Mutating a minibinder against a Mor transcription activator domain-containing protein

The target is a Mor transcription activator domain-containing protein from Gammaproteobacteria.

Target sequence: MAYRPHIIDAQEILSDEEIICLMPKSFVFVAQLIGIEAALQLIKAYGGTTIFIPSQHGMNINHDITQNISLKNLKLLAAQLGNTTIEVPTGISITVAMRNRMIRNQASKESKAKLARKFDVTVRTIRSVVNGEEKLKMNEDRNLDLFENGGF

Starting binder sequence: MLEELLEKIREIFEKGESPSSIKLEDEELIDKFIKVLEKNGAKVEDELGGKIGFFNIDVKYKGKTYLMSTLKKKKDDKVSAVILIN

This is the structural model for those sequences.
Amino acid sequence: MAYRPHIIDAQEILSDEEIICLMPKSFVFVAQLIGIEAALQLIKAYGGTTIFIPSQHGMNINHDITQNISLKNLKLLAAQLGNTTIEVPTGISITVAMRNRMIRNQASKESKAKLARKFDVTVRTIRSVVNGEEKLKMNEDRNLDLFENGGF
Amino acid sequence: MLEELLEKIREIFEKGESPSSIKLEDEELIDKFIKVLEKNGAKVEDELGGKIGFFNIDVKYKGKTYLMSTLKKKKDDKVSAVILIN
């Protein structure tokens, strides 16, 4: 059986910064608002689909979304994004990054053929992951000092 | 005024008050702030018919990097925005 990392375990394998870099920018706001753990729960439950955020006035405990995140977090979403539809990312960029991190960590202990079978990928993919630079782009830092040259 | 907004953000960074939020309801101020974000590399993502925009930028202040996530909303010709600072 192929091993596939679970999105909900992302914080055990990747840093919070790495996870944020792998989200669409609209969903970064959601993660900043309700926290990464709750954002990952939304990805797990609704990834690749859309969800409707109710208004704060029409909200109740029986709303379907509360089965996957707390009422507190749904209220936070409703305060800023109530009466809107949110696109929930599939999370594939995150799970691929998790898989690749695990492959790199096991490369010294396992043959490439064994890793390819374990993760259900080609040996070429294993070779590319092990021998290549990690493809995670951290945010490009602009050395922007808000208070040195104005602008922010 | 934009200068007052930037000073408020500076105070949040200086005090280390993270997470913090700032609500804006002045359309002229919001538009000026968004232009500053765009000049510094922020890109809009996921517009909902021009009614919602998201802007993210990393800001360096005294060796620390902060993620500022800005949501702009337009409804019935009213514009508002929320700035989240991590």

Every structure and effect here is computed, not measured, with outcomes resting on how a structure prediction model rates the interface.

Problem 1. In the starting binder, Asp58 hydrogen-bonds to target Asn139, Lys73 bonds to the backbone of target Gln80, and Asn86 rests against target Gln32. What does Asp58Asn + Lys73Arg + Asn86Lys do?

Solution. This candidate comes out ahead in the prediction and becomes the incumbent, the design on which further mutations are made. Arg73 bonds to the target backbone at both Gln80 and Gly82, Asn58 only grazes target residues 141 to 144, and Lys86 stays against target Gln32. Arginine's ability to bridge backbone carbonyls may help, though no mutation is isolated.

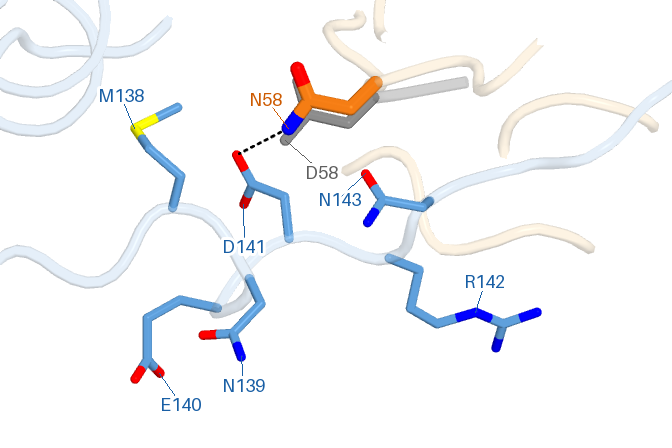
Asp58Asn, with the old side chain gray, the new one orange, and target residues including Asn139, Asp141 and Asn143 blue. Each close-up shows one of several predicted models, with close polar atoms joined by dashes; some don't hold up in repeat predictions, and the text doesn't count them.

Problem 2. Binder Arg10 lies against target Phe147, Asn58 skims the target loop around Asn143, and Thr70 brushes target Phe29. How does Arg10Phe + Asn58Ala + Thr70Met fare?

Solution. It is predicted to weaken binding greatly. No reliable complex emerges, so contacts cannot show which mutation is responsible.

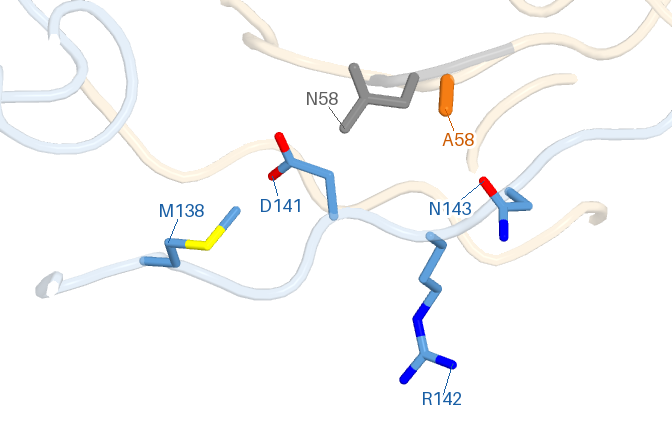
Asn58Ala beside target Asp141, Arg142 and Asn143.

Problem 3. Binder Val36 touches target Phe152, Thr65 grazes target Asn143, and Leu67 meets target Gln32 through packing and a backbone hydrogen bond. What follows from Val36Phe + Thr65Phe + Leu67Lys?

Solution. The candidate comes out far behind in the prediction and has no dependable placement. The added rings may crowd their neighbours, or lysine may bring charge to a spot suited to hydrocarbon.

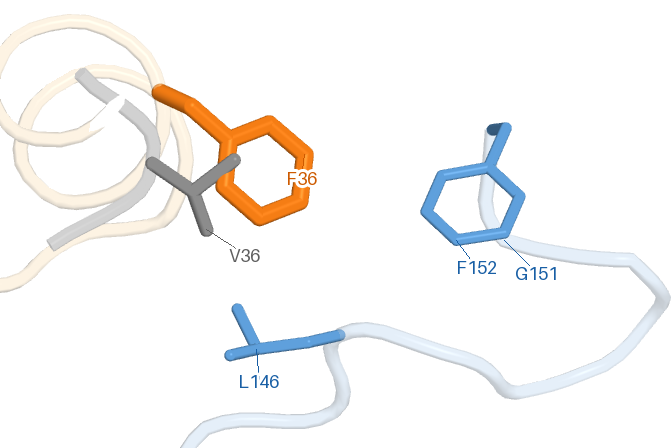
Val36Phe with target Leu146, Gly151 and Phe152.

Problem 4. Binder Phe13, Val36 and Val82 sit against target Phe147, Phe152 and Gln80, respectively. What is the effect of Phe13Arg + Val36Ala + Val82Glu?

Solution. Binding is predicted to weaken sharply, and the arrangement of the chains is uncertain. Charging two nonpolar positions and shrinking another plausibly costs packing, either with the target or within the binder.

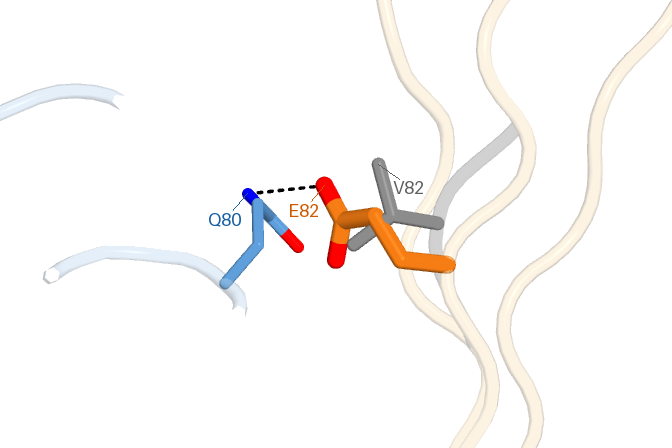
Val82Glu next to target Gln80.

Problem 5. Binder Asn40 makes a backbone hydrogen bond with target Arg142 and touches target Leu144, while Leu67 packs and bonds at target Gln32. Where does Asn40Tyr + Leu67Val land?

Solution. It lands behind the incumbent in the prediction. Tyr40 trades the old contacts for one with target Leu146. Val67 keeps the backbone bond but loses the packing, probably because valine is shorter. Either loss could explain the result.

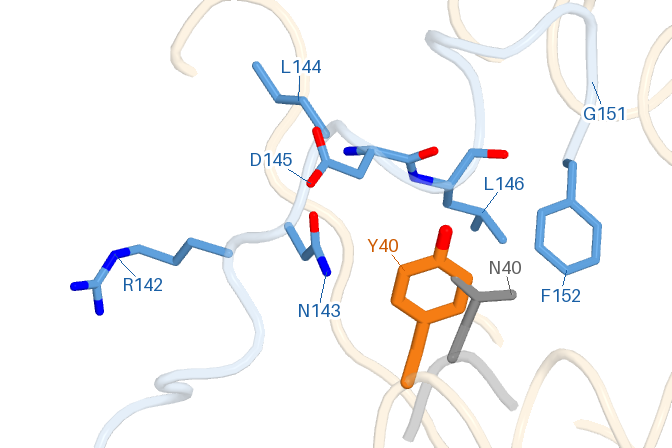
Asn40Tyr among target Arg142, Leu144 and Leu146.

Problem 6. Binder Asn40 and Asn58 meet the target loop around Arg142 and Leu144, and Arg73 bonds to the target backbone at Gln80 and Gly82. How does Asn40Trp + Asn58Ala + Arg73Thr compare?

Solution. The prediction puts it far behind, without a trustworthy bound structure. Threonine probably cannot span the gap that arginine bridges, although the bulky tryptophan and the trimmed residue 58 are also suspects.

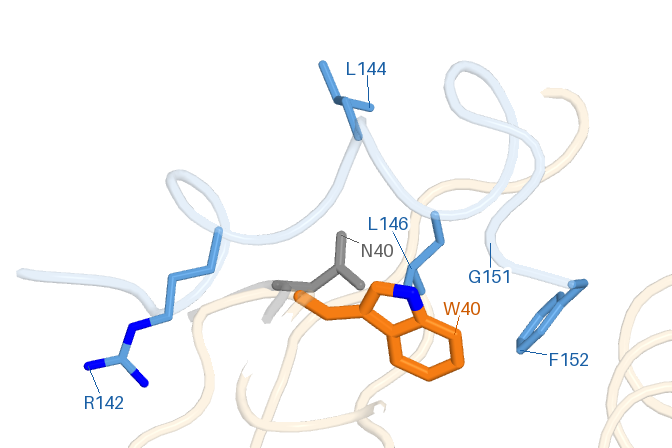
Asn40Trp near target Arg142, Leu144 and Leu146.

Problem 7. Binder Val82 leans on target Gln80, and Lys86 on target Gln32. What happens with Val82Ala + Lys86Leu?

Solution. The pair is predicted to weaken binding. Leu86 still meets target Gln32, but Ala82 scarcely reaches target Phe29 and Gln80. Elsewhere, binder Arg10 gains contact with target Phe152 and Ser69 bonds to target Gln32, while Asn40 loses its bond with target Arg142. Thinner packing at position 82 is one likely cost.

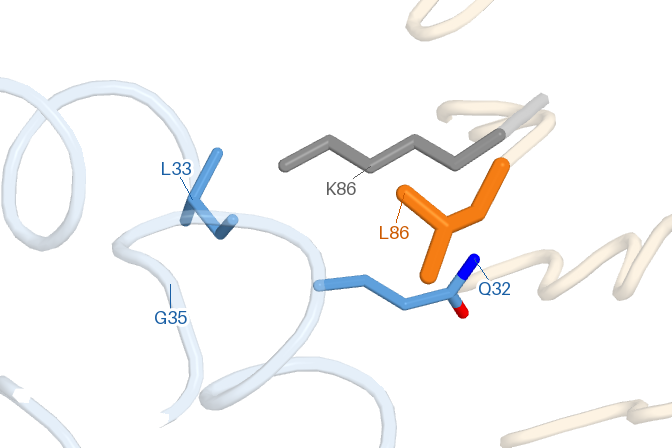
Lys86Leu with target Gln32, Leu33 and Gly35.

Problem 8. Binder Leu2 has no lasting contact with the target, and Glu45 lies along target Lys25. What does Leu2Met + Glu45Tyr bring?

Solution. A large weakening of binding is predicted, with no convincing docked arrangement. Removing a negative charge beside a lysine is a reasonable explanation, but an effect of Met2 on the binder's first helix cannot be excluded.

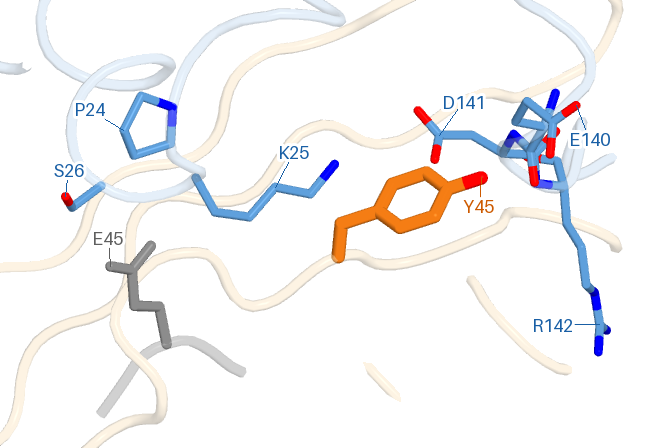
Glu45Tyr laid onto the incumbent's pose, near target Lys25, Ser26 and Arg142.

Problem 9. Binder Val36 contacts target Phe152, Leu67 contacts target Gln32, and Leu84 nestles among target Phe29, Gln32 and Leu33. How does Val36Leu + Leu67Ile + Leu84Gln perform?

Solution. It falls far behind in the prediction and cannot be placed reliably. Leu84Gln is the biggest chemical change, putting an amide against a largely nonpolar helix face, though the altered shapes at 36 and 67 may matter too.

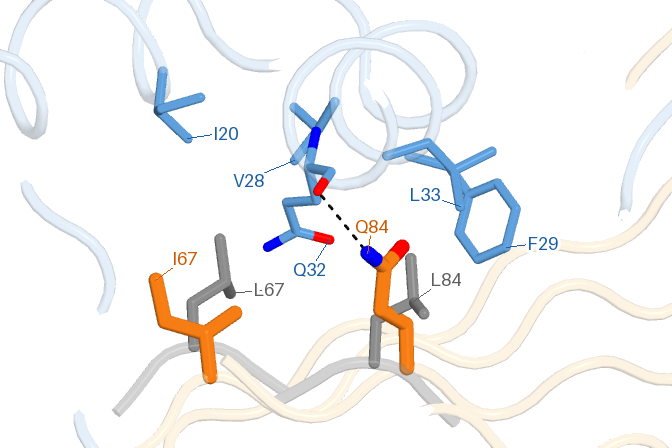
Leu84Gln + Leu67Ile with target Ile20, Val28, Phe29, Gln32 and Leu33.

Problem 10. Binder Thr65 brushes target Asn143, Leu71 fits against target Phe29, Gln80 and Leu81, and Leu84 covers target Phe29, Gln32 and Leu33. What comes of Thr65Lys + Leu71Tyr + Leu84Gln?

Solution. These mutations are predicted to weaken binding severely, leaving the complex unresolved. Both leucines beside target Phe29 become more polar residues, which may spoil the fit. Leu84Gln again accompanies a large loss, but again has company.

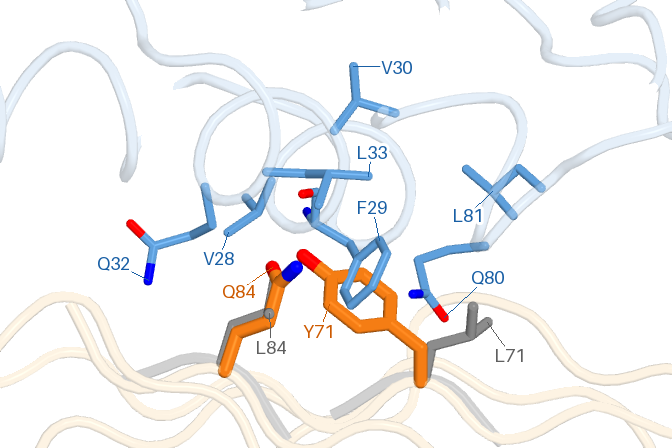
Leu71Tyr + Leu84Gln overlaid on the incumbent's pose, with target Phe29, Leu33, Gln80 and Leu81.

Problem 11. Binder Val59 touches target Leu144, Lys75 just reaches target Asn83, and Val82 rests on target Gln80. How does Val59Ile + Lys75Arg + Val82Ser turn out?

Solution. It comes out about level in the prediction, so the incumbent stays. Ile59 keeps the contact with target Leu144, Arg75 only skims target Gly82 and Asn83, and Ser82 hydrogen-bonds to target Gln80. The first two changes are conservative, and serine's bond may make up for lost packing.

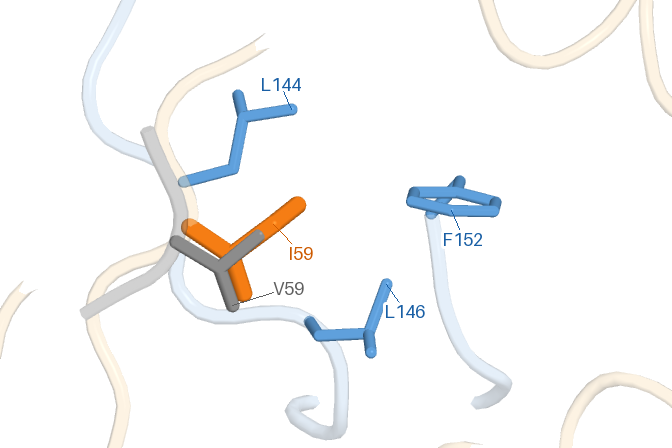
Val59Ile beside target Leu144, Leu146 and Phe152.

Problem 12. Binder Ser21 and Leu48 make no consistent target contact, while Lys86 lies against target Gln32. What is the result of Ser21Met + Leu48Gln + Lys86Asn?

Solution. The candidate is predicted to strengthen binding and becomes the incumbent. Gln48 bonds to the backbone of target Thr85, Met21 lightly touches target Leu33 and Gln80, and the restored Asn86 stays on target Gln32. Binder Val36 gains contact with target Gly151, and binder Glu47 with target Ser26. Against that, Glu47 nears the like-charged target Glu87, and binder Asn40 loses its bond with target Arg142. Glutamine's reach to a target strand is a plausible benefit, though the credit cannot be divided.

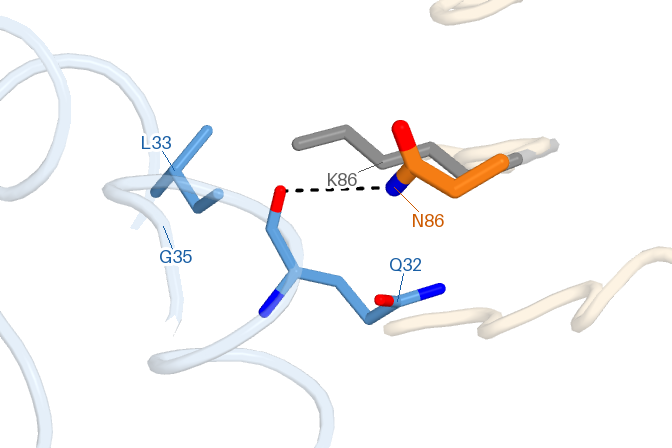
Lys86Asn near target Gln32, Leu33 and Gly35.

Problem 13. Binder Val59 now touches target Leu146, Leu71 meets target Phe29, Gln80 and Leu81, and Asn86 meets target Gln32. How does Val59Leu + Leu71Ala + Asn86Asp fare?

Solution. It comes out far behind in the prediction, with no credible binding geometry. Alanine would probably leave a hollow where Leu71 spans two target helices, and the other mutations may add to the cost.

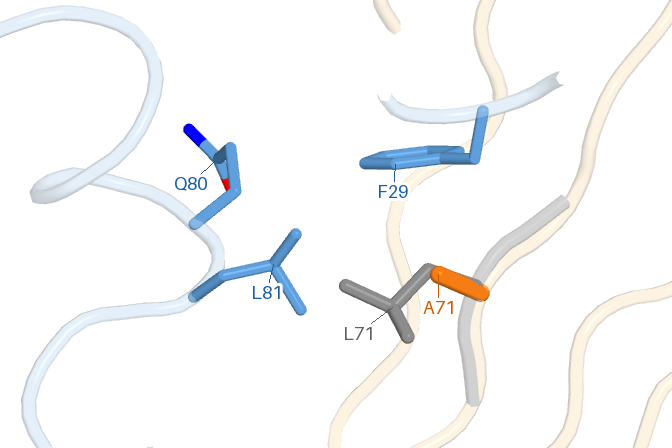
Leu71Ala laid onto the incumbent's pose, facing target Phe29, Gln80 and Leu81.

Problem 14. Binder Leu6 presses against target Phe152, and Ile52 against target Thr84. What does Leu6Glu + Ile52Asn do?

Solution. Predicted binding weakens greatly, and the binder's position becomes uncertain. Both mutations replace hydrocarbon with polar groups, so lost hydrophobic packing at either site is a likely cause.

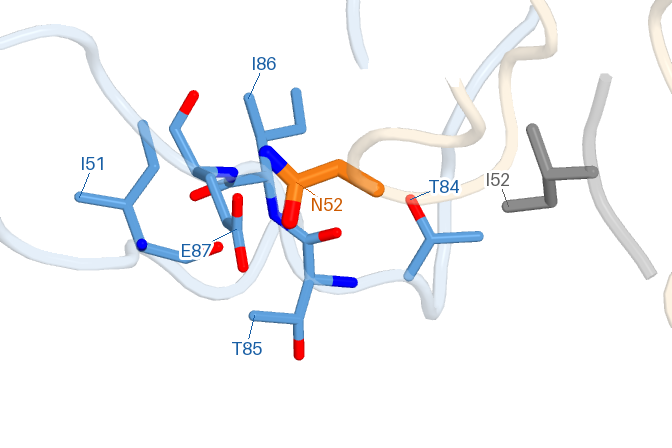
Ile52Asn overlaid on the incumbent's pose, by target Thr84, Thr85 and Glu87.

Problem 15. Binder Asn56 hydrogen-bonds to the backbone of target Lys25 and touches target Val28, while Thr70 grazes target Phe29. Where does Asn56Ala + Thr70Val land?

Solution. It comes out ahead in the prediction and takes over as incumbent. Ala56 gives up the bond but tucks against target Lys25, Val28 and Arg142, and Val70 has no persistent target contact. Binder Lys43 gains a backbone bond with target Lys25, and Phe54 gains packing with target Lys25 and Leu81. The contacts of binder Val36 with target Gly151 and Glu47 with target Ser26 loosen. A smaller residue 56 may let the chains settle closer, or valine may steady the binder's strand.

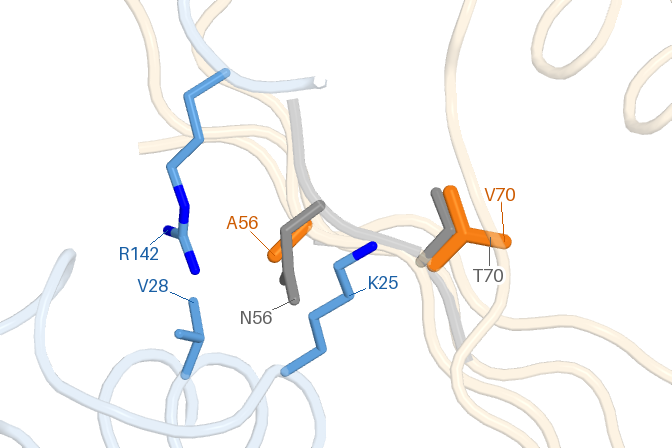
Asn56Ala + Thr70Val with target Lys25, Val28 and Arg142.

Problem 16. Binder Asn40 now rests on target Leu146, Ile57 on target Leu144, and Val82 on target Phe29 and Gln80. What follows from Asn40Leu + Ile57Ala + Val82Thr?

Solution. The combination is predicted to weaken binding. All three positions keep their partners, and Thr82 adds a hydrogen bond to target Gln80, so local contacts do not explain it. The cost may lie elsewhere: binder Met21 and Asn58 lose packing with target Gln80 and Asn143, respectively, and Lys43 loses its bond with target Lys25.

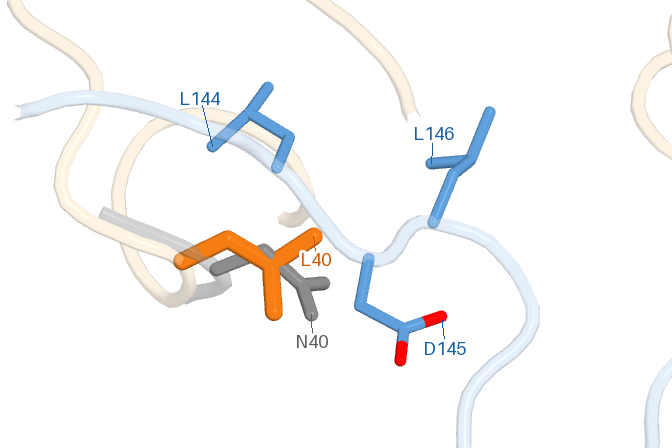
Asn40Leu beside target Leu144, Asp145 and Leu146.

Problem 17. With binder Asn40 on target Leu146 and Ile57 on target Leu144, what does Asn40Leu + Ile57Ala do when Val82 is kept?

Solution. This candidate comes out far behind the incumbent in the prediction. The binder shifts, and neither mutated residue holds a target contact. Binder Glu45 loses its bond to target Lys25, Val59 leaves target Phe147, and Val82 leaves target Gln80. The pair appears to undermine the grip on the target loop. Since the previous candidate differs only by Val82Thr, threonine seems to soften the damage, perhaps through its hydrogen bond.

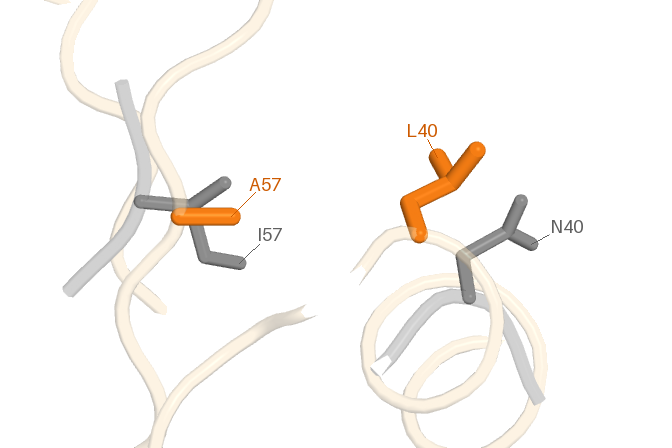
Asn40Leu + Ile57Ala, with the incumbent laid onto the candidate's pose.

Problem 18. Binder Ile52 contacts target Thr84, and Ile57 contacts target Leu144. How does Ile52Leu + Ile57Ala compare?

Solution. It is predicted to weaken binding substantially and yields no reliable complex. Every candidate carrying Ile57Ala falls behind, suggesting that isoleucine's bulk supports the loop contact or the binder's own sheet, although that mutation is never tested alone.

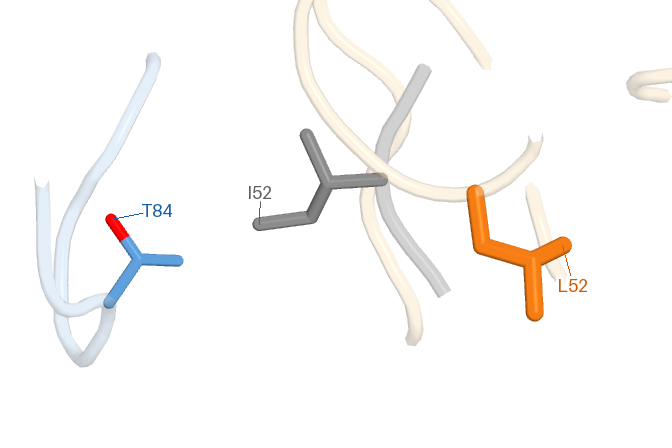
Ile52Leu laid onto the incumbent's pose, next to target Thr84.

The best design overall is candidate 15, which comes out far ahead of the start in the prediction and has a confidently modelled interface. It carries Ser21Met + Leu48Gln + Asn56Ala + Asp58Asn + Thr70Val + Lys73Arg, with position 86 back at asparagine.

Final binder sequence: MLEELLEKIREIFEKGESPSMIKLEDEELIDKFIKVLEKNGAKVEDEQGGKIGFFAINVKYKGKTYLMSVLKRKKDDKVSAVILIN

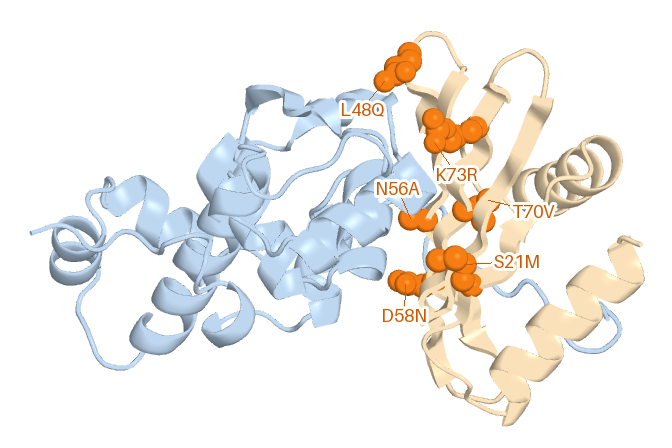
The final complex, with the target pale blue, the binder pale orange, and side chains that differ from the start as orange spheres.

The predictions favor a binder sheet that covers target Phe29 and its helical neighbours with nonpolar side chains: Phe54, Leu71 and Leu84, with Leu67 against target Gln32 and a small Ala56 against target Val28. They also favor hydrophobic support for the target's terminal loop, where binder Leu6, Ile9, Phe13, Ile57, Val59 and Tyr61 together meet target Leu144, Leu146, Phe147 and Phe152. Binder Asn58 and Lys60 pair backbone to backbone with target Leu144.

Around that core, the favored design has polar side chains that reach the target backbone: Glu45 to target Lys25, Gln48 to target Thr85, and Arg73 to target Gln80 and Gly82. Binder position 82 appears to accept valine or a small hydroxyl residue that bonds to target Gln80. The predictions disfavor candidates that put charged or polar groups at the main hydrophobic positions, shorten Ile57, Leu67 or Leu71, or replace Asn40 with a hydrophobic or aromatic residue. Because the mutations come in groups, each of these preferences remains an inference.